# Shaping an antibody Fv against HPr

The target, a bacterial HPr family phosphocarrier protein: MREITYVLKAPMGLHGRPAGLLAGAAGKYKCAIEVGSPAKMVNAKRVIGVMALTLKQGNEVTMTFDGDDEEAAAAFFADFLEKNV

The starting antibody Fv: VH: QVQLVQSGAELKKPGSSVKVSCKASGYTITESFMNWVKQAPGQGLEWIGRIRPSDDKTHYNQDFKDKATLTVDKSTNTAYMELSSLRSEDTAVYYCARKLLTSLADWGQGTLVTVSS VL: DIQMTQSPSTLSASVGDRVTITCKASENVFKLLSWYQQKPGKAPKLLIYGASNLQTGVPSRFSGSGSGTDFTLTISSLQPDDFATYYCGQLYSIPITFGQGTKVEVK

Predicted structure:
Amino acid sequence: MREITYVLKAPMGLHGRPAGLLAGAAGKYKCAIEVGSPAKMVNAKRVIGVMALTLKQGNEVTMTFDGDDEEAAAAFFADFLEKNV
Amino acid sequence: QVQLVQSGAELKKPGSSVKVSCKASGYTITESFMNWVKQAPGQGLEWIGRIRPSDDKTHYNQDFKDKATLTVDKSTNTAYMELSSLRSEDTAVYYCARKLLTSLADWGQGTLVTVSS
Amino acid sequence: DIQMTQSPSTLSASVGDRVTITCKASENVFKLLSWYQQKPGKAPKLLIYGASNLQTGVPSRFSGSGSGTDFTLTISSLQPDDFATYYCGQLYSIPITFGQGTKVEVK
Repeated sequence: MREITYVLKAPMGLHGRPAGLLAGAAGKYKCAIEVGSPAKMVNAKRVIGVMALTLKQGNEVTMTFDGDDEEAAAAFFADFLEKNV
Repeated sequence: QVQLVQSGAELKKPGSSVKVSCKASGYTITESFMNWVKQAPGQGLEWIGRIRPSDDKTHYNQDFKDKATLTVDKSTNTAYMELSSLRSEDTAVYYCARKLLTSLADWGQGTLVTVSS
Repeated sequence: DIQMTQSPSTLSASVGDRVTITCKASENVFKLLSWYQQKPGKAPKLLIYGASNLQTGVPSRFSGSGSGTDFTLTISSLQPDDFATYYCGQLYSIPITFGQGTKVEVK
């Protein structure tokens, strides 16, 4: 299992469009992907769940990757979080 | 101020079990993963596993999956690790440690477990 | 499992010396690496998180650098309080793994 954690730096945080992009990209991978905070983790492939997290600038976001393509997924989302959130 | 206060030293016989407590203060235990780390005498650090207190999801080091059991009591803000079927090789200091961001930021003071015949 | 290899295992130094400790990961861990200090009978203490971020309350003589597989902890001018054992740890892959430690002792 791989895991990444970032502090959201974008003024809008993980909201609307970035949440949709995250869920769409997560759907390309076979591994199980969770996103959220330690208090609440959701299926990253379910856009409604991701949007409901309401994570904002300064909040910690954690993603976990568990399955065959976990390494590729983790590498992609490490770059995704740096660029989009 | 975040603090993790562990239960006191234990002297145990082989084949018995022990339950180590880790009481958190200064934050709500569901806000972070709680990790457990072993340090045998004169040795380095070995990760045992962790628990997500919000839903009790656990991840174990394969070497400890039949040795350690991690639990949390949210009502007392306390994490627990139980070690079963104790052997001399289980003699070590055991730490609880809170993950914050990308690190184990806060550590308990350690609990010495001694297993002797 | 990702193996973490520290160099050197033991280092003799004098107060005022520049001390450099290296940590090598067997696989890419990005910047998901931290450095810890431990004194005898004490719990580890976080020094550096995210490869290069100084933890609050840690003296500025400590610094970290690197990404991917090669990481460095530097003490710019060693102080008496800095004689201790240092560990790197990666938090990217489960199981979390630590280097074997580097003991910094008085010369």

The site centres on the target's strands, which present Glu3, Glu34 and Glu60 alongside Arg2, Ile4 and Thr5. Around them lie loop residues Met1, Pro38 and Ala39 and helical residues Ala74, Ala75 and Ala78. Numbering is sequential along each chain, with no antibody scheme applied.

However plausible, the structures and binding effects here are predictions, not measurements. Each variant is built on and compared with the reference, the best design so far.

## Aromatic packing and acidic partners

Gain, loss or no change from heavy-chain F33Y with light-chain Y92L? A predicted loss. In CDR-H1, Tyr33 rests on target Pro38 as phenylalanine does. In CDR-L3, Leu92 keeps the backbone hydrogen bond to target Glu3 and contact with Arg2, but gives up Ile4 and Ala74. Light-chain Ser93 also lets go of target Arg2. Leucine may be too small to span this patch, though neither substitution is tested alone.

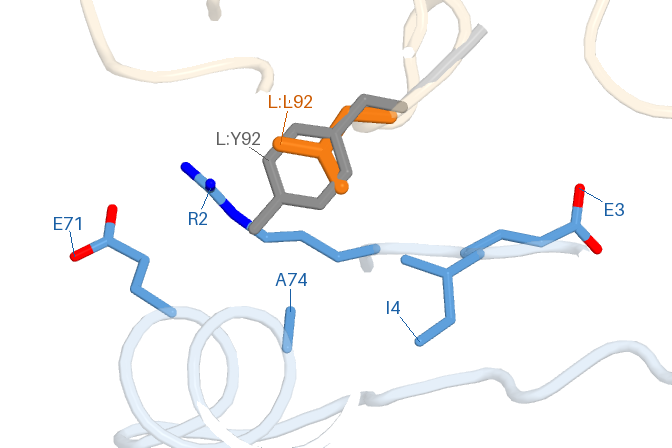
Light-chain Y92L near target Arg2, Ile4 and Ala74, with the old side chain gray, the new one orange and target residues blue. Dashes in these pictures mark polar contacts in a single prediction; the text goes by what most predictions agree on, which may be fewer bonds.

Does heavy-chain R50P with light-chain F30Y bring stronger binding than the reference? No, predicted binding weakens greatly. In the reference, CDR-H2 Arg50 forms a salt bridge with target Glu3, and CDR-L1 Phe30 lies against target Ala75 and Ala78. The variant cannot be placed reliably, so its contacts are unknown. Proline removes the charge and restricts the backbone, making it a plausible cause.

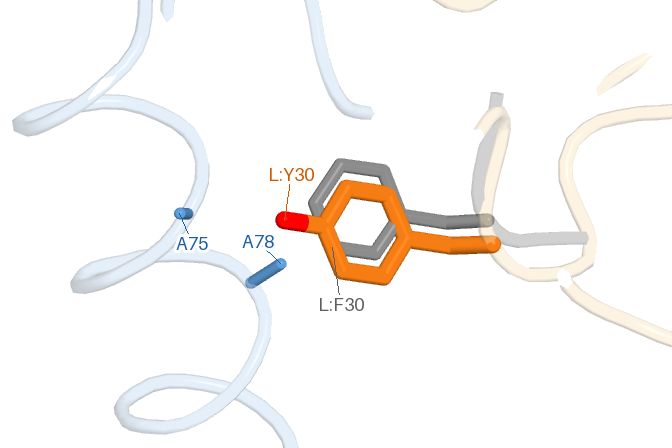
Light-chain F30Y with target Ala75 and Ala78.

What is the expected effect of heavy-chain L100K with light-chain L32E? They are expected to enhance binding. In CDR-H3, Leu100 only grazes target Glu60, whereas Lys100 forms a salt bridge with it. In CDR-L1, Glu32 preserves leucine's packing against target Ile4. The new charge pair may explain the gain, but either substitution could contribute. Both enter the reference.

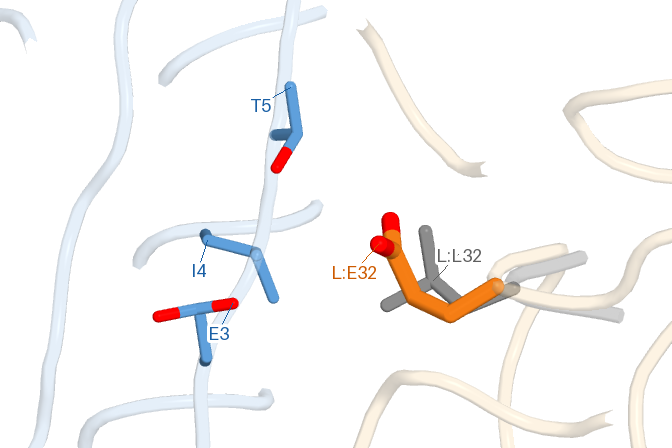
Light-chain L32E beside target Glu3, Ile4 and Thr5.

Is binding enhanced by heavy-chain K57H with light-chain F30V? No, it is predicted to diminish. CDR-H2 Lys57 pairs with target Glu34, while the shorter, mostly neutral histidine finds no lasting partner. Light-chain Val30 merely brushes target Ala78, where phenylalanine covers both Ala75 and Ala78. Lost reach probably matters at one or both positions.

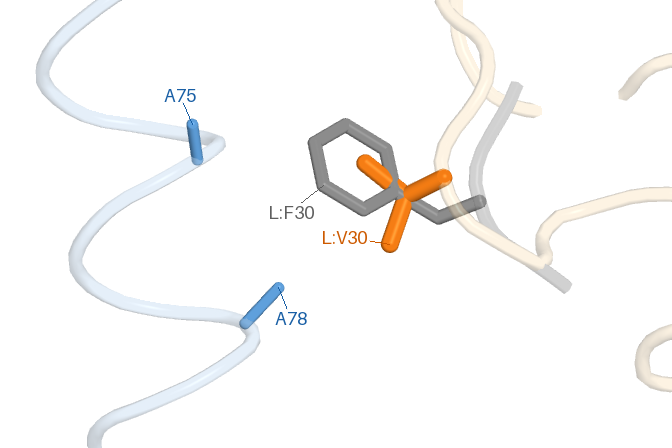
Light-chain F30V beside target Ala75 and Ala78.

Gain, loss or no change from light-chain L91I and Y92W? A computed loss. Light-chain residue 91 scarcely meets target Glu3 in either form. Light-chain Trp92 retains tyrosine's packing against target Arg2, Ile4 and Ala74, plus the backbone bond to Glu3. The contacts do not explain this result.

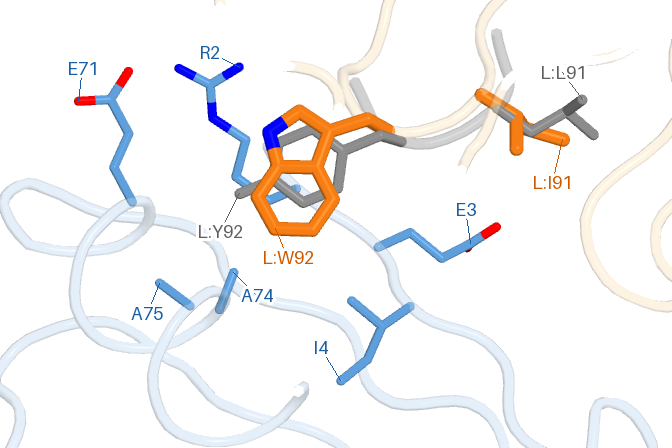
Light-chain L91I and Y92W near target Arg2, Glu3, Ile4 and Ala74.

## The Pro38 loop and the first strand

Do heavy-chain S32R and R52Y strengthen binding? No, modelled binding is far weaker. CDR-H1 Arg32 turns serine's glancing contact with target Pro38 into packing and adds a salt bridge to Glu60. CDR-H2 Tyr52 packs against target Pro38 and Ala39 and hydrogen-bonds to their backbones and that of Lys40. However, arginine's bridge to target Glu34 and contact with Met41 vanish, and heavy-chain Phe33 and Ser54 lose their hold on the loop. The new contacts seem to displace more valuable ones.

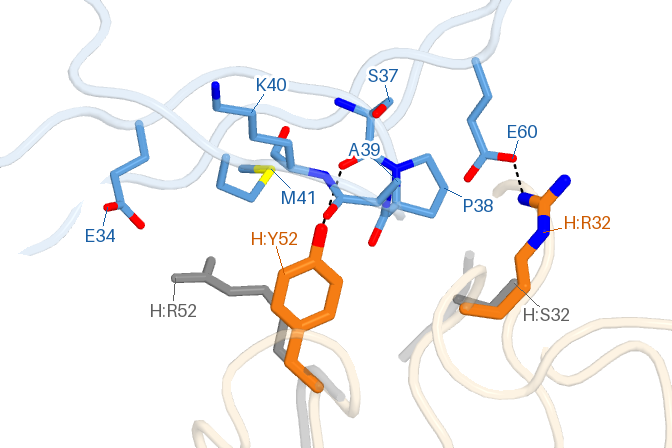
Heavy-chain S32R and R52Y with target Glu34, Pro38, Ala39, Met41 and Glu60.

What should heavy-chain S54L with light-chain Y92F do to binding? They are expected to diminish it. CDR-H2 Leu54 still touches target Ala39 but lacks serine's hydrogen bond to the Pro38 backbone. Light-chain Phe92 keeps tyrosine's contacts, and light-chain Glu32 gains a bond to the backbone of target Thr5. Losing the serine hydroxyl is the more visible explanation, although the tyrosine hydroxyl may also count.

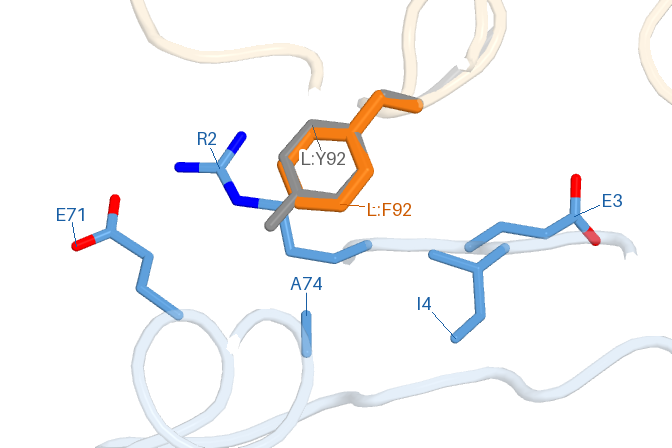
Light-chain Y92F near target Arg2, Glu3, Ile4 and Ala74.

Is binding enhanced by heavy-chain K99N with light-chain Y92R? No, it is predicted to fall sharply. CDR-H3 Lys99 forms a salt bridge with target Glu3 and a hydrogen bond with Thr5; Asn99 hardly reaches Glu3. Light-chain Arg92 keeps its backbone bond and contact with target Ala74 but leaves Ile4 and Arg2, perhaps repelled by the latter. Heavy-chain Lys100 also loses its bridge, and light-chain Phe30 its helix packing, suggesting widespread disruption.

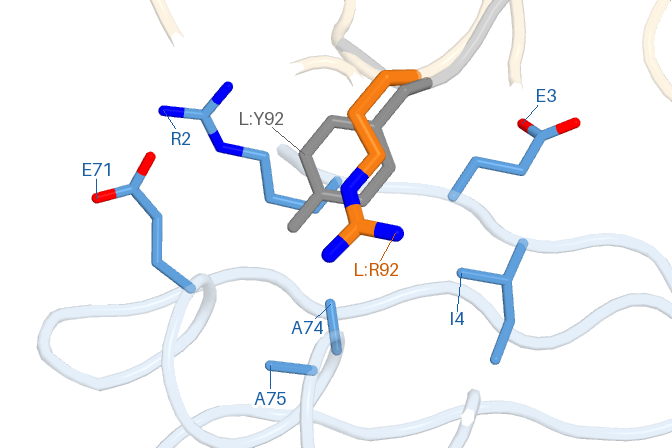
Light-chain Y92R near target Arg2, Glu3, Ile4 and Ala74.

## The N-terminus and the Glu34 patch

Gain, loss or no change from light-chain S52T and I94H? A predicted gain. CDR-L2 residue 52 has no persistent target contact in either form. CDR-L3 His94, like isoleucine, packs against target Met1 and shares a backbone hydrogen bond with it. Elsewhere, light-chain Glu32 gains a bond to the target Thr5 backbone, while light-chain Ser93 releases target Arg2. This exchange offers no clear cause. Both substitutions are carried into the reference.

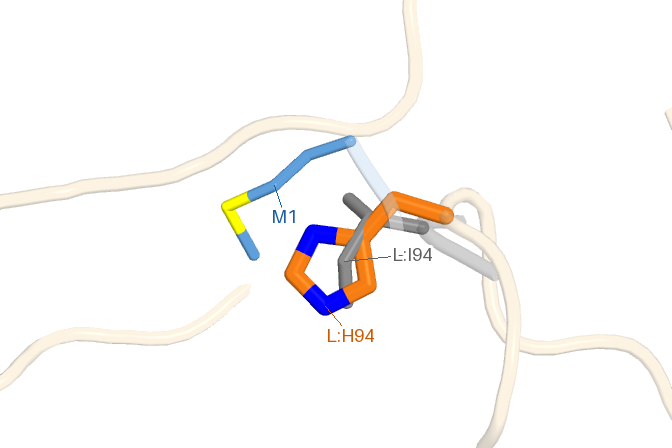
Light-chain I94H beside target Met1.

Does heavy-chain K57Y with light-chain E32L bind more strongly than the reference? No, computed binding weakens. Heavy-chain Tyr57 trades the salt bridge with target Glu34 for packing against Met1. Restoring light-chain Leu32 keeps contact with target Ile4 but removes the bond to the Thr5 backbone. Packing apparently fails to replace these polar interactions.

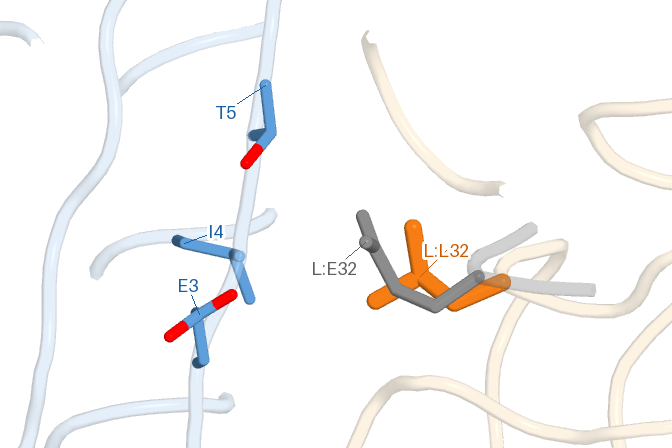
Light-chain E32L beside target Glu3, Ile4 and Thr5.

What is the expected effect of heavy-chain F33I and R52K? They are expected to diminish binding greatly. Heavy-chain Phe33 lies against target Pro38 and Thr62, while isoleucine only skims Pro38. Heavy-chain Lys52 stays positive yet loses the bridge to target Glu34 and most contact with Met41; heavy-chain Lys57 loses its bridge too. Arginine's longer reach and broad guanidinium group may supply a geometry that charge alone cannot.

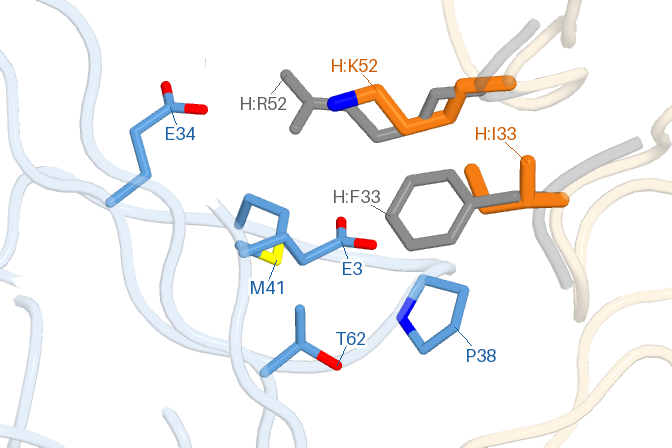
Heavy-chain F33I and R52K with target Glu34, Pro38, Met41 and Thr62.

## The CDR3 loops

Is binding enhanced by heavy-chain K99H and L101F? No, modelled binding is much diminished. Heavy-chain His99, like asparagine earlier, forfeits the bridge to target Glu3 and the bond to Thr5. Heavy-chain Phe101 retains leucine's packing and backbone bond with target Glu60 and adds contact with Val7. That extra surface seems unable to offset losing lysine.

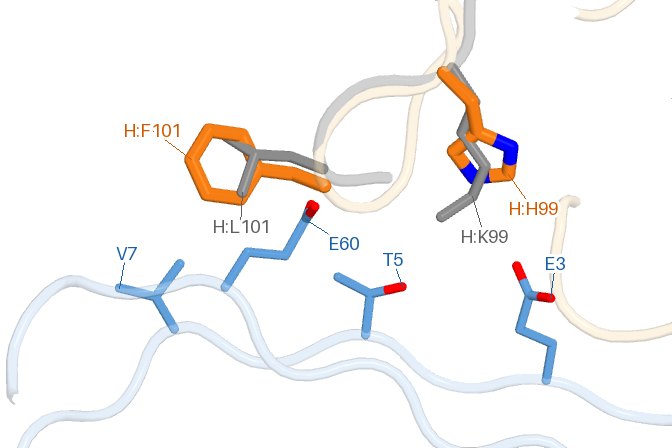
Heavy-chain K99H and L101F with target Glu3, Thr5, Val7 and Glu60.

Gain, loss or no change from light-chain S93Y and H94V? A predicted loss. Light-chain Tyr93 settles against target Met1 and Arg2, which serine only brushes, and light-chain Val94 keeps histidine's Met1 contacts. Heavy-chain Thr30 gains a backbone bond with target Ala39. These added contacts leave the loss unexplained.

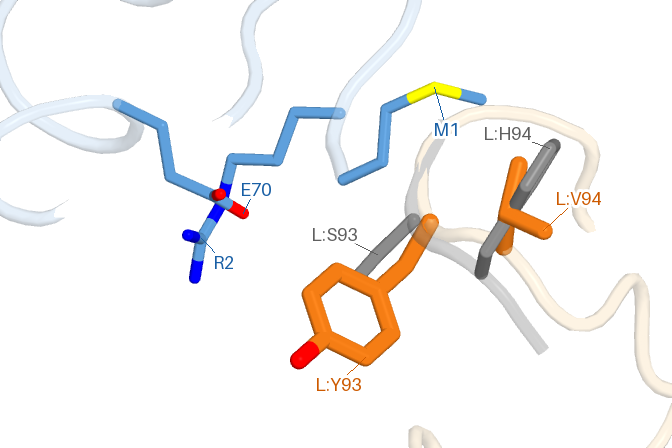
Light-chain S93Y and H94V near target Met1 and Arg2.

Does heavy-chain I29F with light-chain H94S strengthen binding? No, predicted binding weakens. CDR-H1 residue 29 makes no lasting target contact either way, and light-chain Ser94 retains the packing and backbone bond with target Met1. Heavy-chain Thr30 and Arg52 gain contacts with target Ala39 and Pro38, respectively. Again the contacts give no reason, though both variants replacing His94 fare worse.

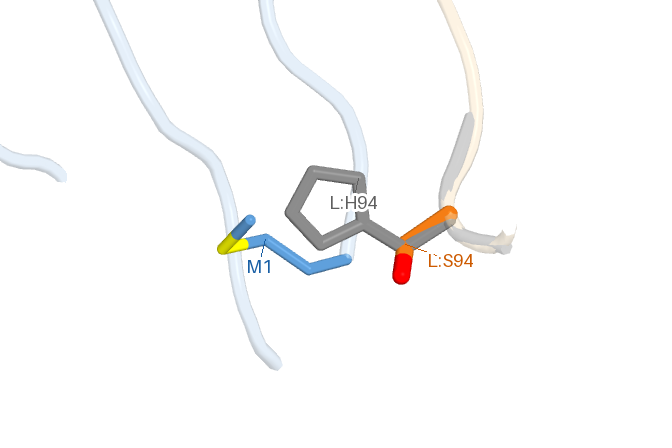
Light-chain H94S beside target Met1.

What should heavy-chain F33S and L101T do to binding? They are expected to reduce it severely. Heavy-chain Thr101 preserves the contacts with target Glu60, but Ser33 on the same chain leaves target Thr62 and scarcely meets Pro38. Heavy-chain Asp55 comes near the like-charged target Glu34, and light-chain His94 stops packing against target Met1. Losing the ring may let the interface shift unfavorably.

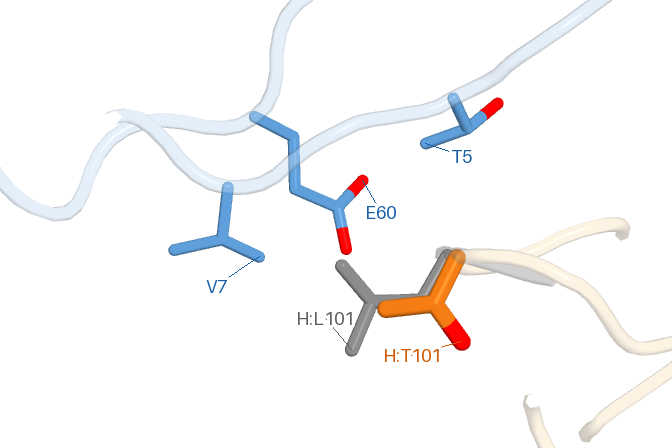
Heavy-chain L101T near target Thr5, Val7 and Glu60.

## The whole interface

The best design carries heavy-chain L100K and light-chain L32E, S52T and I94H. It is predicted to bind far better than the start, with a confidently modelled interface.

Its sequence: VH: QVQLVQSGAELKKPGSSVKVSCKASGYTITESFMNWVKQAPGQGLEWIGRIRPSDDKTHYNQDFKDKATLTVDKSTNTAYMELSSLRSEDTAVYYCARKKLTSLADWGQGTLVTVSS VL: DIQMTQSPSTLSASVGDRVTITCKASENVFKELSWYQQKPGKAPKLLIYGATNLQTGVPSRFSGSGSGTDFTLTISSLQPDDFATYYCGQLYSHPITFGQGTKVEVK

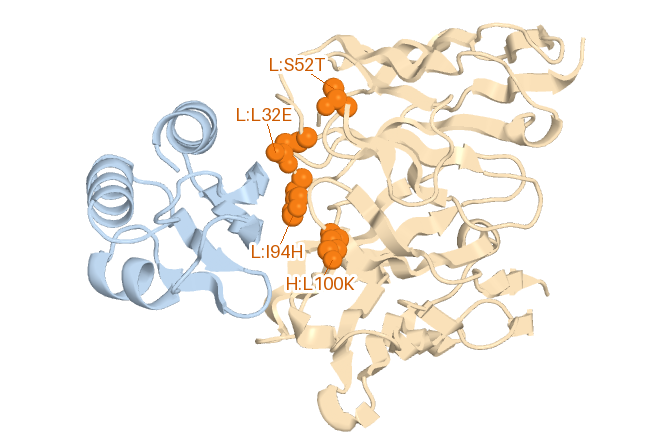
The final complex, with the target pale blue, the binder pale orange and side chains that differ from the start as orange spheres.

The predictions favor long, positive heavy-chain side chains facing the target's glutamates: Arg50 and Lys99 at Glu3, and Arg52 and Lys57 at Glu34. Heavy-chain Lys100 belongs to a favorable pair, although its bridge to target Glu60 is not among the final model's main contacts.

They also favor aromatic rings on the nonpolar patches: heavy-chain Phe33 at target Pro38, light-chain Phe30 on the helix, and light-chain Tyr92 across target Arg2, Ile4 and Ala74. Polar heavy-chain Ser54 and light-chain Glu32 bond to the target backbone, while light-chain His94 is the apparent preference beside target Met1.

The predictions discourage shrinking those rings, trading salt bridges for packing, or assuming that lysine can replace arginine or that more contacts mean stronger binding. Because the substitutions come in pairs, each preference at a single position remains an inference.